The target was a xylose isomerase-like TIM barrel domain-containing protein from Burkholderiales: MSHKTPWKIGWCGPIDRAADMQAAGLDYIEVQLVPLGLEDDAAFAQAKAQVRELPLPALAMSYLFPHDFRLVGTQVDERRIRSYFDRVVEILALAKARTVVLGSGWTRNVPEGGSRARTEAQFLEALSWCADALKGGGTTLVIEPLNRKESNFINSVTEGVALAKKLSRPEVRGLADFYHMHEEDEPLSTLSRNAGWVRHIHLADTGRLNPGTGDYDYPEFMRQLKASGYDGLLSGECGFQGEPMAAMRHSLAFLRSFDL

The starting binder was a 116-residue nanobody: EVQLQASGGGLVQAGGSLRLSCAASRSLLDLLPMGWYRQAPGKQRELVASIFDSGIKNYPDSVKGRFAISRDNAENTVYLQMNSLKPEDTAVYYCNTRDYDFDNFWGQGTQVTVSS

A model of the two together, with the target as the first chain:
Amino acid sequence: MSHKTPWKIGWCGPIDRAADMQAAGLDYIEVQLVPLGLEDDAAFAQAKAQVRELPLPALAMSYLFPHDFRLVGTQVDERRIRSYFDRVVEILALAKARTVVLGSGWTRNVPEGGSRARTEAQFLEALSWCADALKGGGTTLVIEPLNRKESNFINSVTEGVALAKKLSRPEVRGLADFYHMHEEDEPLSTLSRNAGWVRHIHLADTGRLNPGTGDYDYPEFMRQLKASGYDGLLSGECGFQGEPMAAMRHSLAFLRSFDL
Amino acid sequence: EVQLQASGGGLVQAGGSLRLSCAASRSLLDLLPMGWYRQAPGKQRELVASIFDSGIKNYPDSVKGRFAISRDNAENTVYLQMNSLKPEDTAVYYCNTRDYDFDNFWGQGTQVTVSS
């Protein structure tokens, strides 16, 4: 028997795709931050104007840090990270975003020959800088685990939640990404076992295509989400089978079928 | 919107080496992992190497230790060094990337033929 839930369904993409996502019937856009170029003063001003004019709520944001940022290792630039993240916080506040996603695997990999313990300590310190900037603003930073083909640090929902618990800041929680869970053979019961600590969901299907096009176990995934009491955002983070608009409509109908 | 130009194929005797190049029309920093795939006649296209901007590299067992992928961000080029070539490595080799919208971009193939 289906359980009706208040999940909002959106999609990851560049800010200029919001009108297409609205036309597809999505509830929100998950805006990619790096393409906004927030370190440049003119681009930052333009990004603020774009957010004010969005036709669809930007309830989430992802693609957080530029590729030359490091949160761990020997090239950590605290001043640059804090200055950049302060601008991100302004964007989040304008959008009234609920979550900001920290994937950005290039920033957090254990260096060759490096210590996992030192990497963890540096990562937690960087998270504390982000949590300080987010304090009082209503946005939660969510740690995205990545499969081992892409990153060697934080490879499961359980690991990401463990770091959020260790940091013990209300501004930082975990994220579950169905694609990465699938690639790691992570049990879907991890969702209910981490109830209350997962604040954002990324979705895909076979071949990292849109939900409903493959053989991912969506019935079990949704059952575990309901069992966990999850009531937040579900974002597609994937390619499209066929035309993007039709694919988004197909996935929306598919995901809504679990609401009834 | 991303154009990939693959080159460096040719005919080589078994045990020999070749180096393939894949030049991108955009900065490699704006793209997801770069990869090399191959397709022999009548077979499915298969991954033979990939490299993320983090430096993480992936290889299937069939080429591990013989093939090495590398990238040059200044030249927007990814390389595949192929050593100890075998006749079963004969295929058309393609480079591939995705953008952050997960659209796939494929280069034109370059033929590698390994004679006994």

The site consisted mostly of target loops, including Tyr63 and His67, the stretch from Arg148 to Asn152, and a patch formed by Arg208, Glu237 and Cys238. Residues are numbered sequentially along each chain, not by an antibody scheme. All structures and effects below were predicted, and no binding was measured. Each variant was built on, and compared with, the best design so far, called the reference.

## Variant 1: F102W

In the binder's CDR3, Phe102 lay against target Arg208, Glu237 and Cys238. Per the model, F102W probably impaired recognition of the target severely. No reliable binding arrangement emerged, perhaps because the larger indole did not fit this patch.

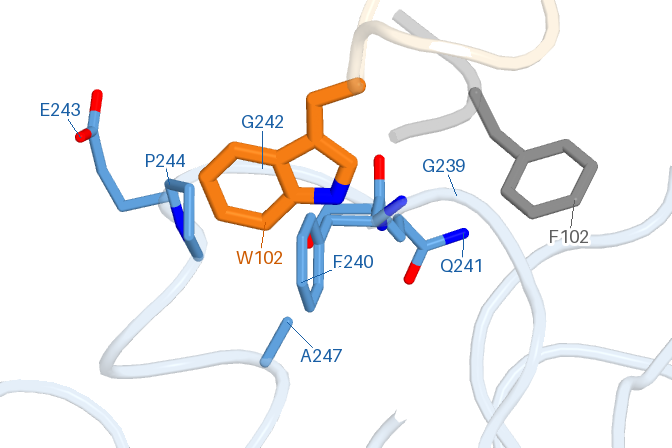
F102W overlaid on the reference pose near target Gly239 to Pro244, with the old side chain gray, the new one orange and the target blue. The close-ups each come from a single predicted structure, whose polar contacts are dashed; some don't hold up in repeat predictions, and the text doesn't count them.

## Variant 2: F52T

Phe52, in the binder's CDR2, rested against target Lys149 and Glu150. The model suggested that F52T lowered affinity. The variant could not be placed with confidence. A small threonine presumably covered less of the aliphatic stems of these charged residues than a flat ring did.

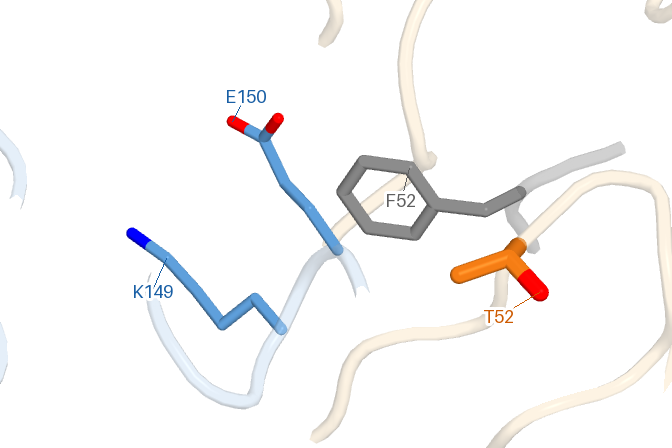
F52T beside target Lys149 and Glu150.

## Variant 3: S54D + D101A

Binder Ser54 (CDR2) contacted target Trp106, while Asp101 (CDR3) only grazed Pro14, Arg17 and their neighbors. I'd call S54D + D101A a heavy loser for predicted binding. The pose became uncertain. Placing a carboxylate against tryptophan may have been costly, but the two effects could not be separated.

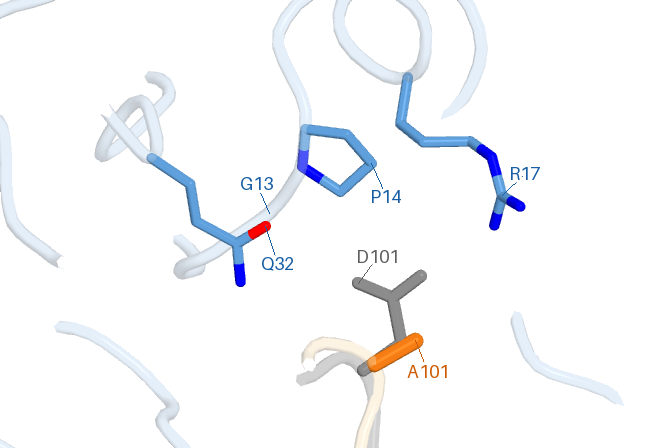
D101A overlaid on the reference pose near target Pro14, Arg17 and Gln32.

## Variant 4: F52I + D53E

Next to Phe52 and its Lys149 and Glu150 contacts, binder Asp53 hydrogen-bonded to target His67 and touched Trp106. Per the model, F52I + D53E probably impaired recognition. No dependable pose remained to show whether the lost ring or the longer acid mattered more.

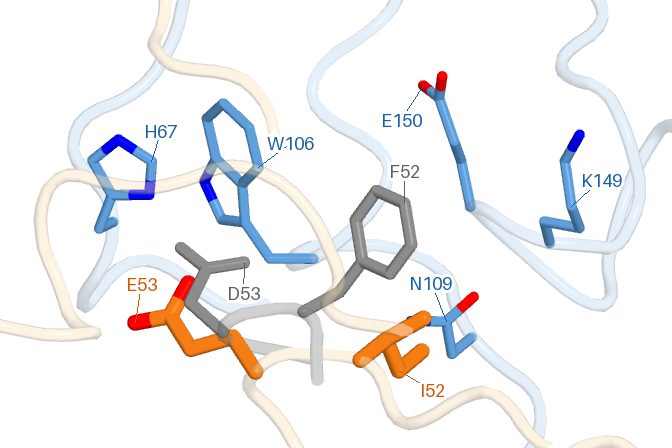
F52I + D53E with target His67, Trp106, Lys149 and Glu150.

## Variant 5: F52I

Here the binder ring facing target Lys149 and Glu150 was replaced on its own. F52I was predicted to lower affinity, again without a trustworthy pose. This mutation was therefore harmful even without D53E. Since isoleucine is also hydrophobic, the ring's shape and area probably mattered.

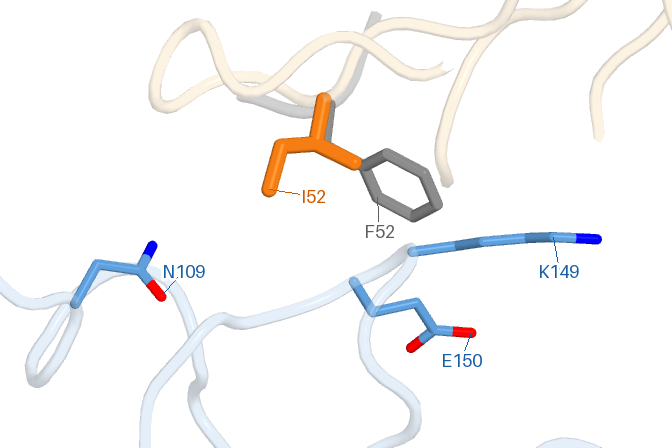
F52I near target Asn109, Lys149 and Glu150.

## Variant 6: F52H + Y100S

This variant changed both Phe52, at the target's Lys149 loop, and CDR3's Tyr100, which leaned on target Tyr63 and His67 and hydrogen-bonded to the latter. I'd count F52H + Y100S a large loss for modelled binding. The placement was unreliable. Histidine is smaller and more polar than phenylalanine, and serine probably lacked tyrosine's reach, so either could have contributed.

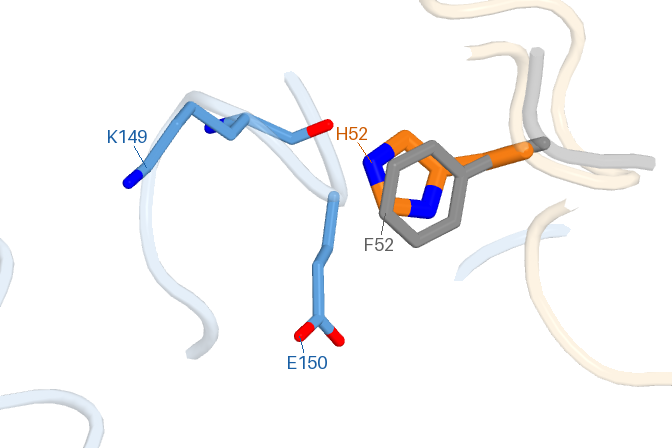
F52H beside target Lys149 and Glu150.

## Variant 7: N58Y

Binder Asn58 (CDR2) touched target Lys149 and hydrogen-bonded to its backbone. Per the model, N58Y probably left recognition intact. Tyrosine kept the packing but not the hydrogen bond. Binder Ile56 traded target Ser151 for Asn109, and Leu29 lost its backbone bond to His67. The ring may have offset these losses, but the starting design remained the reference.

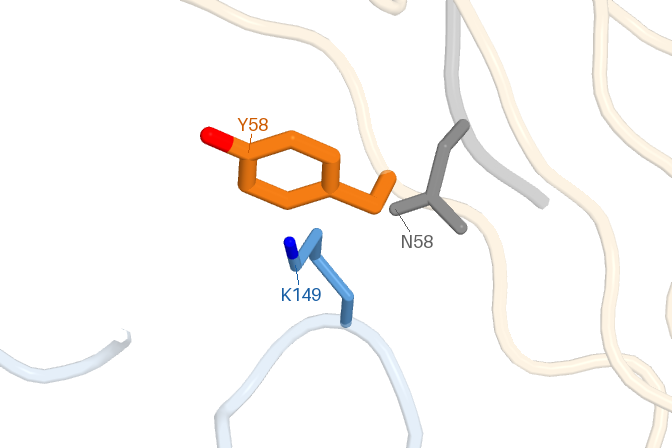
N58Y beside target Lys149.

## Variant 8: F102T

This mutation shortened binder Phe102 where it met target Arg208, Glu237 and Cys238. The model indicated that F102T lowered affinity sharply, and it found no convincing pose. With both a larger and a smaller residue faring badly, the patch appeared to favor phenylalanine's dimensions.

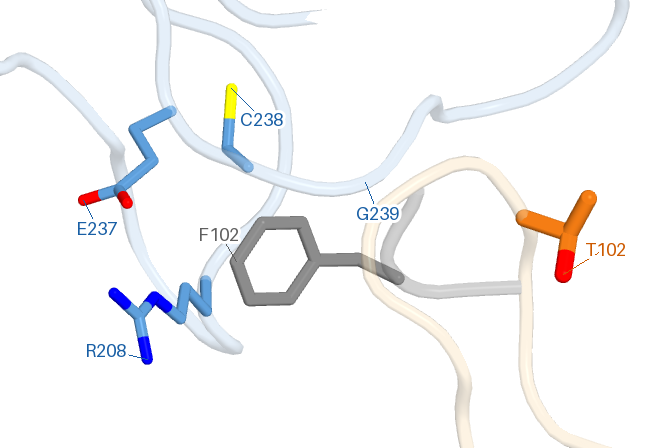
F102T overlaid on the reference pose with target Arg208, Glu237, Cys238 and Gly239.

## Variant 9: L29Y + L31F

In CDR1, the backbone of binder Leu29 hydrogen-bonded to target His67, whereas Leu31 had no persistent target contact. I'd call L29Y + L31F a winner for predicted binding, and it became the reference. Tyr29 kept the bond and added side-chain packing against His67, a plausible source of the gain. Phe31 made no lasting contact, though an indirect contribution could not be excluded.

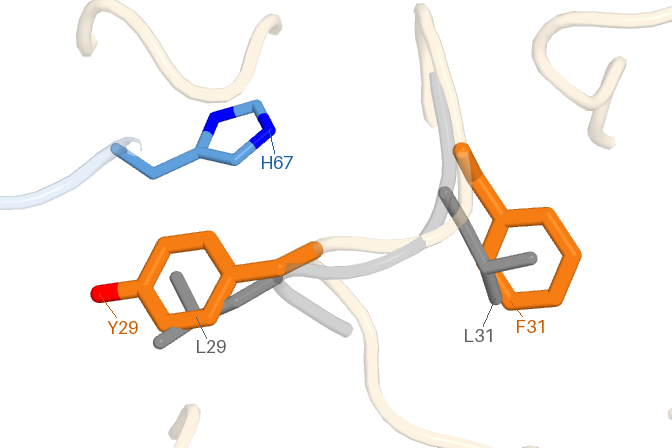
L29Y + L31F with target His67.

## Variant 10: Y29W + S54N

Binder Tyr29 now engaged target His67, and Ser54 still adjoined Trp106. Per the model, Y29W + S54N probably impaired recognition greatly. No credible pose was obtained. Either enlargement might have crowded the interface; both replacements of Ser54 had now fared badly, but neither was tested alone.

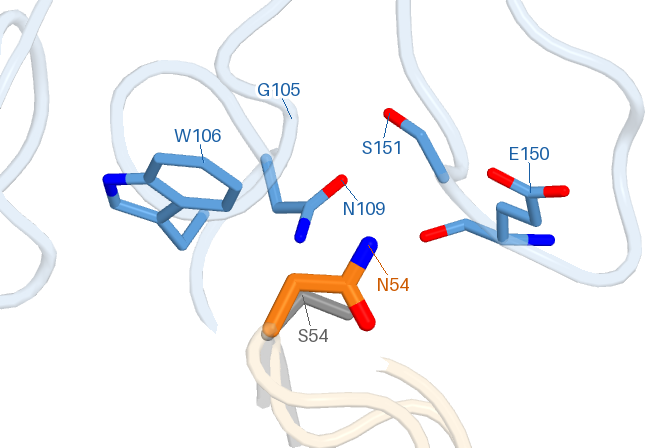
S54N overlaid on the reference pose among target Gly105, Trp106, Asn109, Glu150 and Ser151.

## Variant 11: I56R + D101E

Binder Ile56 (CDR2) touched target Ser151, and in this reference Asp101 formed a salt bridge with Arg17. I56R + D101E probably did not alter modelled affinity and was not kept. Arg56 hydrogen-bonded to the backbone of target Arg148 and contacted Ser151 and Asn152, while Glu101 retained the bridge and reached Pro14. Desolvating and ordering longer charged side chains may have cancelled the benefit.

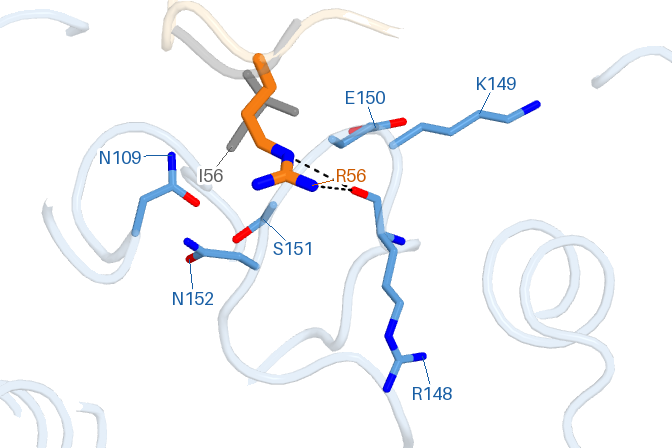
I56R beside target Asn109 and Arg148 to Asn152.

## Variant 12: Y100R

Binder Tyr100 lay against target Tyr63 and His67. I'd call Y100R a winner for computed binding, and it was carried forward. Arg100 hydrogen-bonded to both residues while still resting on Tyr63, suggesting that a long side chain with several donors suited this polar, aromatic pair.

CDR2 contacts changed too. Ser54 gained a backbone hydrogen bond with target Asn109 but left Trp106, Ile56 gained contact with Glu150, and Asp53 lost its hydrogen bond to His67.

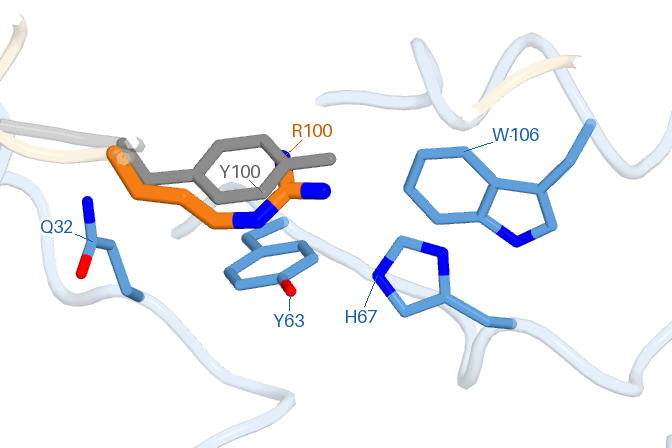
Y100R among target Gln32, Tyr63, His67 and Trp106.

## Variant 13: I56P + D101P

Binder Ile56 now nestled among target Asn109, Glu150, Ser151 and Asn152, and Asp101 paired with Arg17. Per the model, I56P + D101P probably impaired recognition severely. The binder had no well-defined placement. Proline restricts the backbone and removes an amide donor, so either CDR may have been distorted.

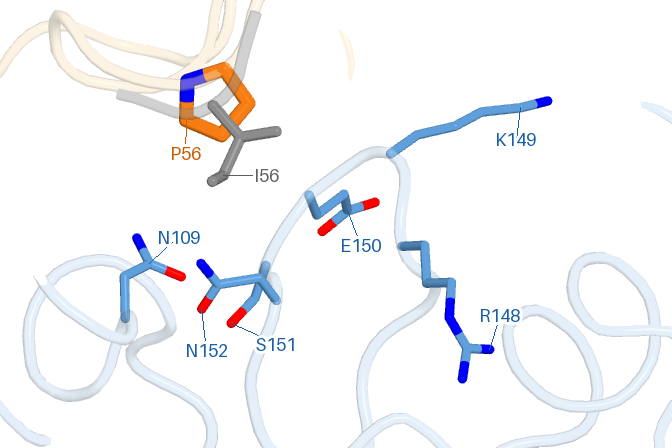
I56P beside target Asn109 and Arg148 to Asn152.

## Variant 14: R98I + R100S

In CDR3, Arg98 hydrogen-bonded to the backbone of target Gly207, and Arg100 to Tyr63 and His67. R98I + R100S was predicted to lower affinity steeply, leaving the pose unresolved. Isoleucine's side chain cannot hydrogen-bond and serine's was probably too short, although the share of each was unknown.

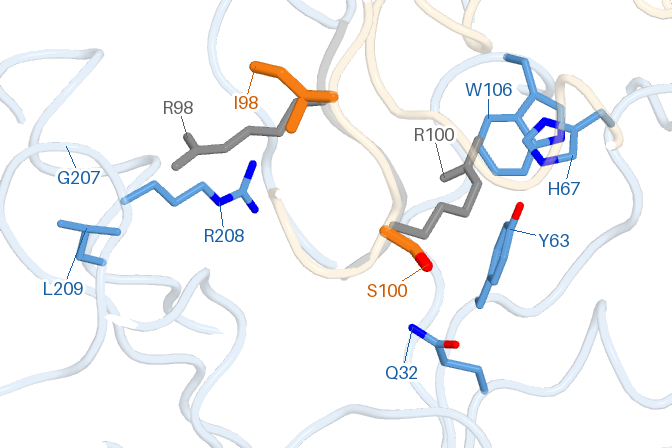
R98I + R100S with target Tyr63, His67, Gly207 and Arg208.

## Variant 15: P33V + D101L

Binder Pro33 (CDR1) had no consistent target contact, and Asp101 held its salt bridge to target Arg17. I'd rate P33V + D101L a winner for predicted binding, and it became the reference. Leu101 gave up the bridge and settled against target Pro14, while Asp53 lost contact with His67. Nonpolar packing may have been worth more than the ion pair. Val33 had no stable contact either, but could have helped by altering its loop.

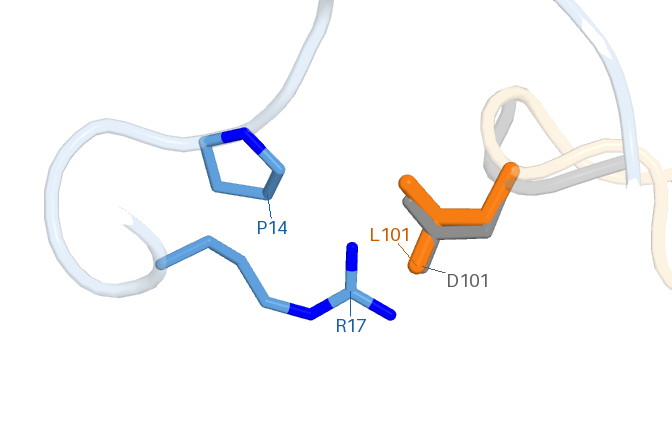
D101L near target Pro14 and Arg17.

## Variant 16: L101S + F102M

Binder Leu101 contacted target Pro14, and Phe102 covered Arg208, Glu237, Cys238 and Gly239. Per the model, L101S + F102M probably impaired recognition. Ser101 lost Pro14 and merely brushed Arg17, Cys238 and Gly239, while Met102 kept the patch except for Glu237. Reduced packing at either position could explain the decline.

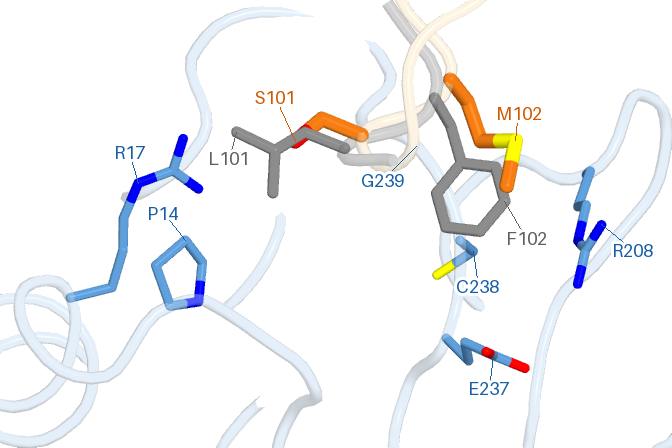
L101S + F102M with target Pro14, Arg17, Arg208 and Glu237 to Gly239.

## Variant 17: D103E

Asp103, in the binder's CDR3, made no sustained contact with the target. The model suggested that D103E did not alter affinity, and it was not kept. Glu103 also remained unengaged, consistent with a conservative change outside the interface.

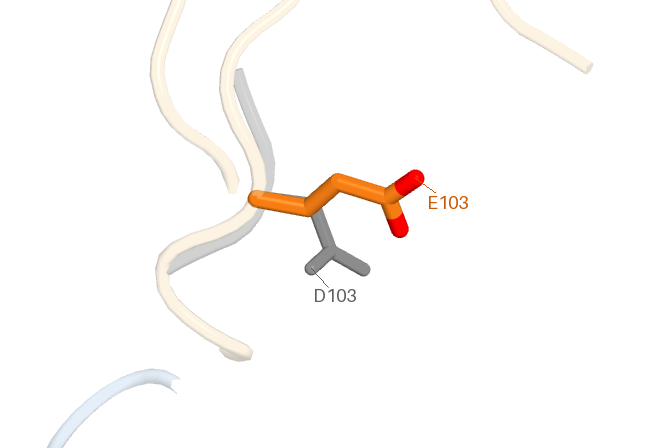
D103E, with no target residue close enough to be drawn.

## What the target favored

The best design was variant 15, carrying L29Y + L31F + P33V + Y100R + D101L. It had a confidently modelled interface and was predicted to bind far better than the start.

Its sequence was: EVQLQASGGGLVQAGGSLRLSCAASRSLYDFLVMGWYRQAPGKQRELVASIFDSGIKNYPDSVKGRFAISRDNAENTVYLQMNSLKPEDTAVYYCNTRDRLFDNFWGQGTQVTVSS

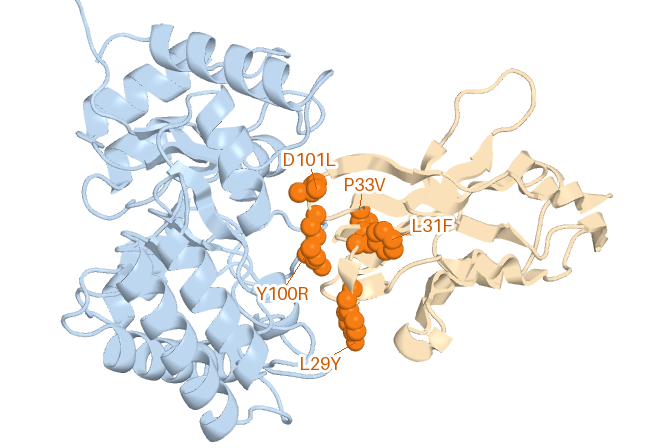
The final complex, with the target pale blue, the binder pale orange and side chains that differ from the start shown as orange spheres.

The predictions favored two phenylalanines in the binder: Phe52 over target Lys149 and Glu150, and Phe102 on the patch of Arg208 and Glu237 to Gly239. Between target Tyr63 and His67, they preferred a long hydrogen-bond donor, Arg100, to tyrosine. Aromatic Tyr29 against His67 and nonpolar Leu101 against Pro14 also appeared useful, though each arrived with a second mutation.

The rest of CDR2 completed the modelled interface. Asp53 met target Trp106, and the small Ser54 fitted by Gly105 while hydrogen-bonding with Asn109 and the Glu150 backbone. Ile56 lay against Asn109 and Glu150 to Asn152, and Asn58 bonded to the Lys149 backbone. Position 58 tolerated tyrosine, and 56 accepted arginine alongside D101E.

The predictions argued most directly against replacing Phe52 with threonine or isoleucine, or Phe102 with tryptophan or threonine. On the weaker evidence of paired mutations, they also discouraged enlarging Tyr29 or Ser54, removing Arg98, placing serine at 100 or 101, and introducing proline at 56 or 101.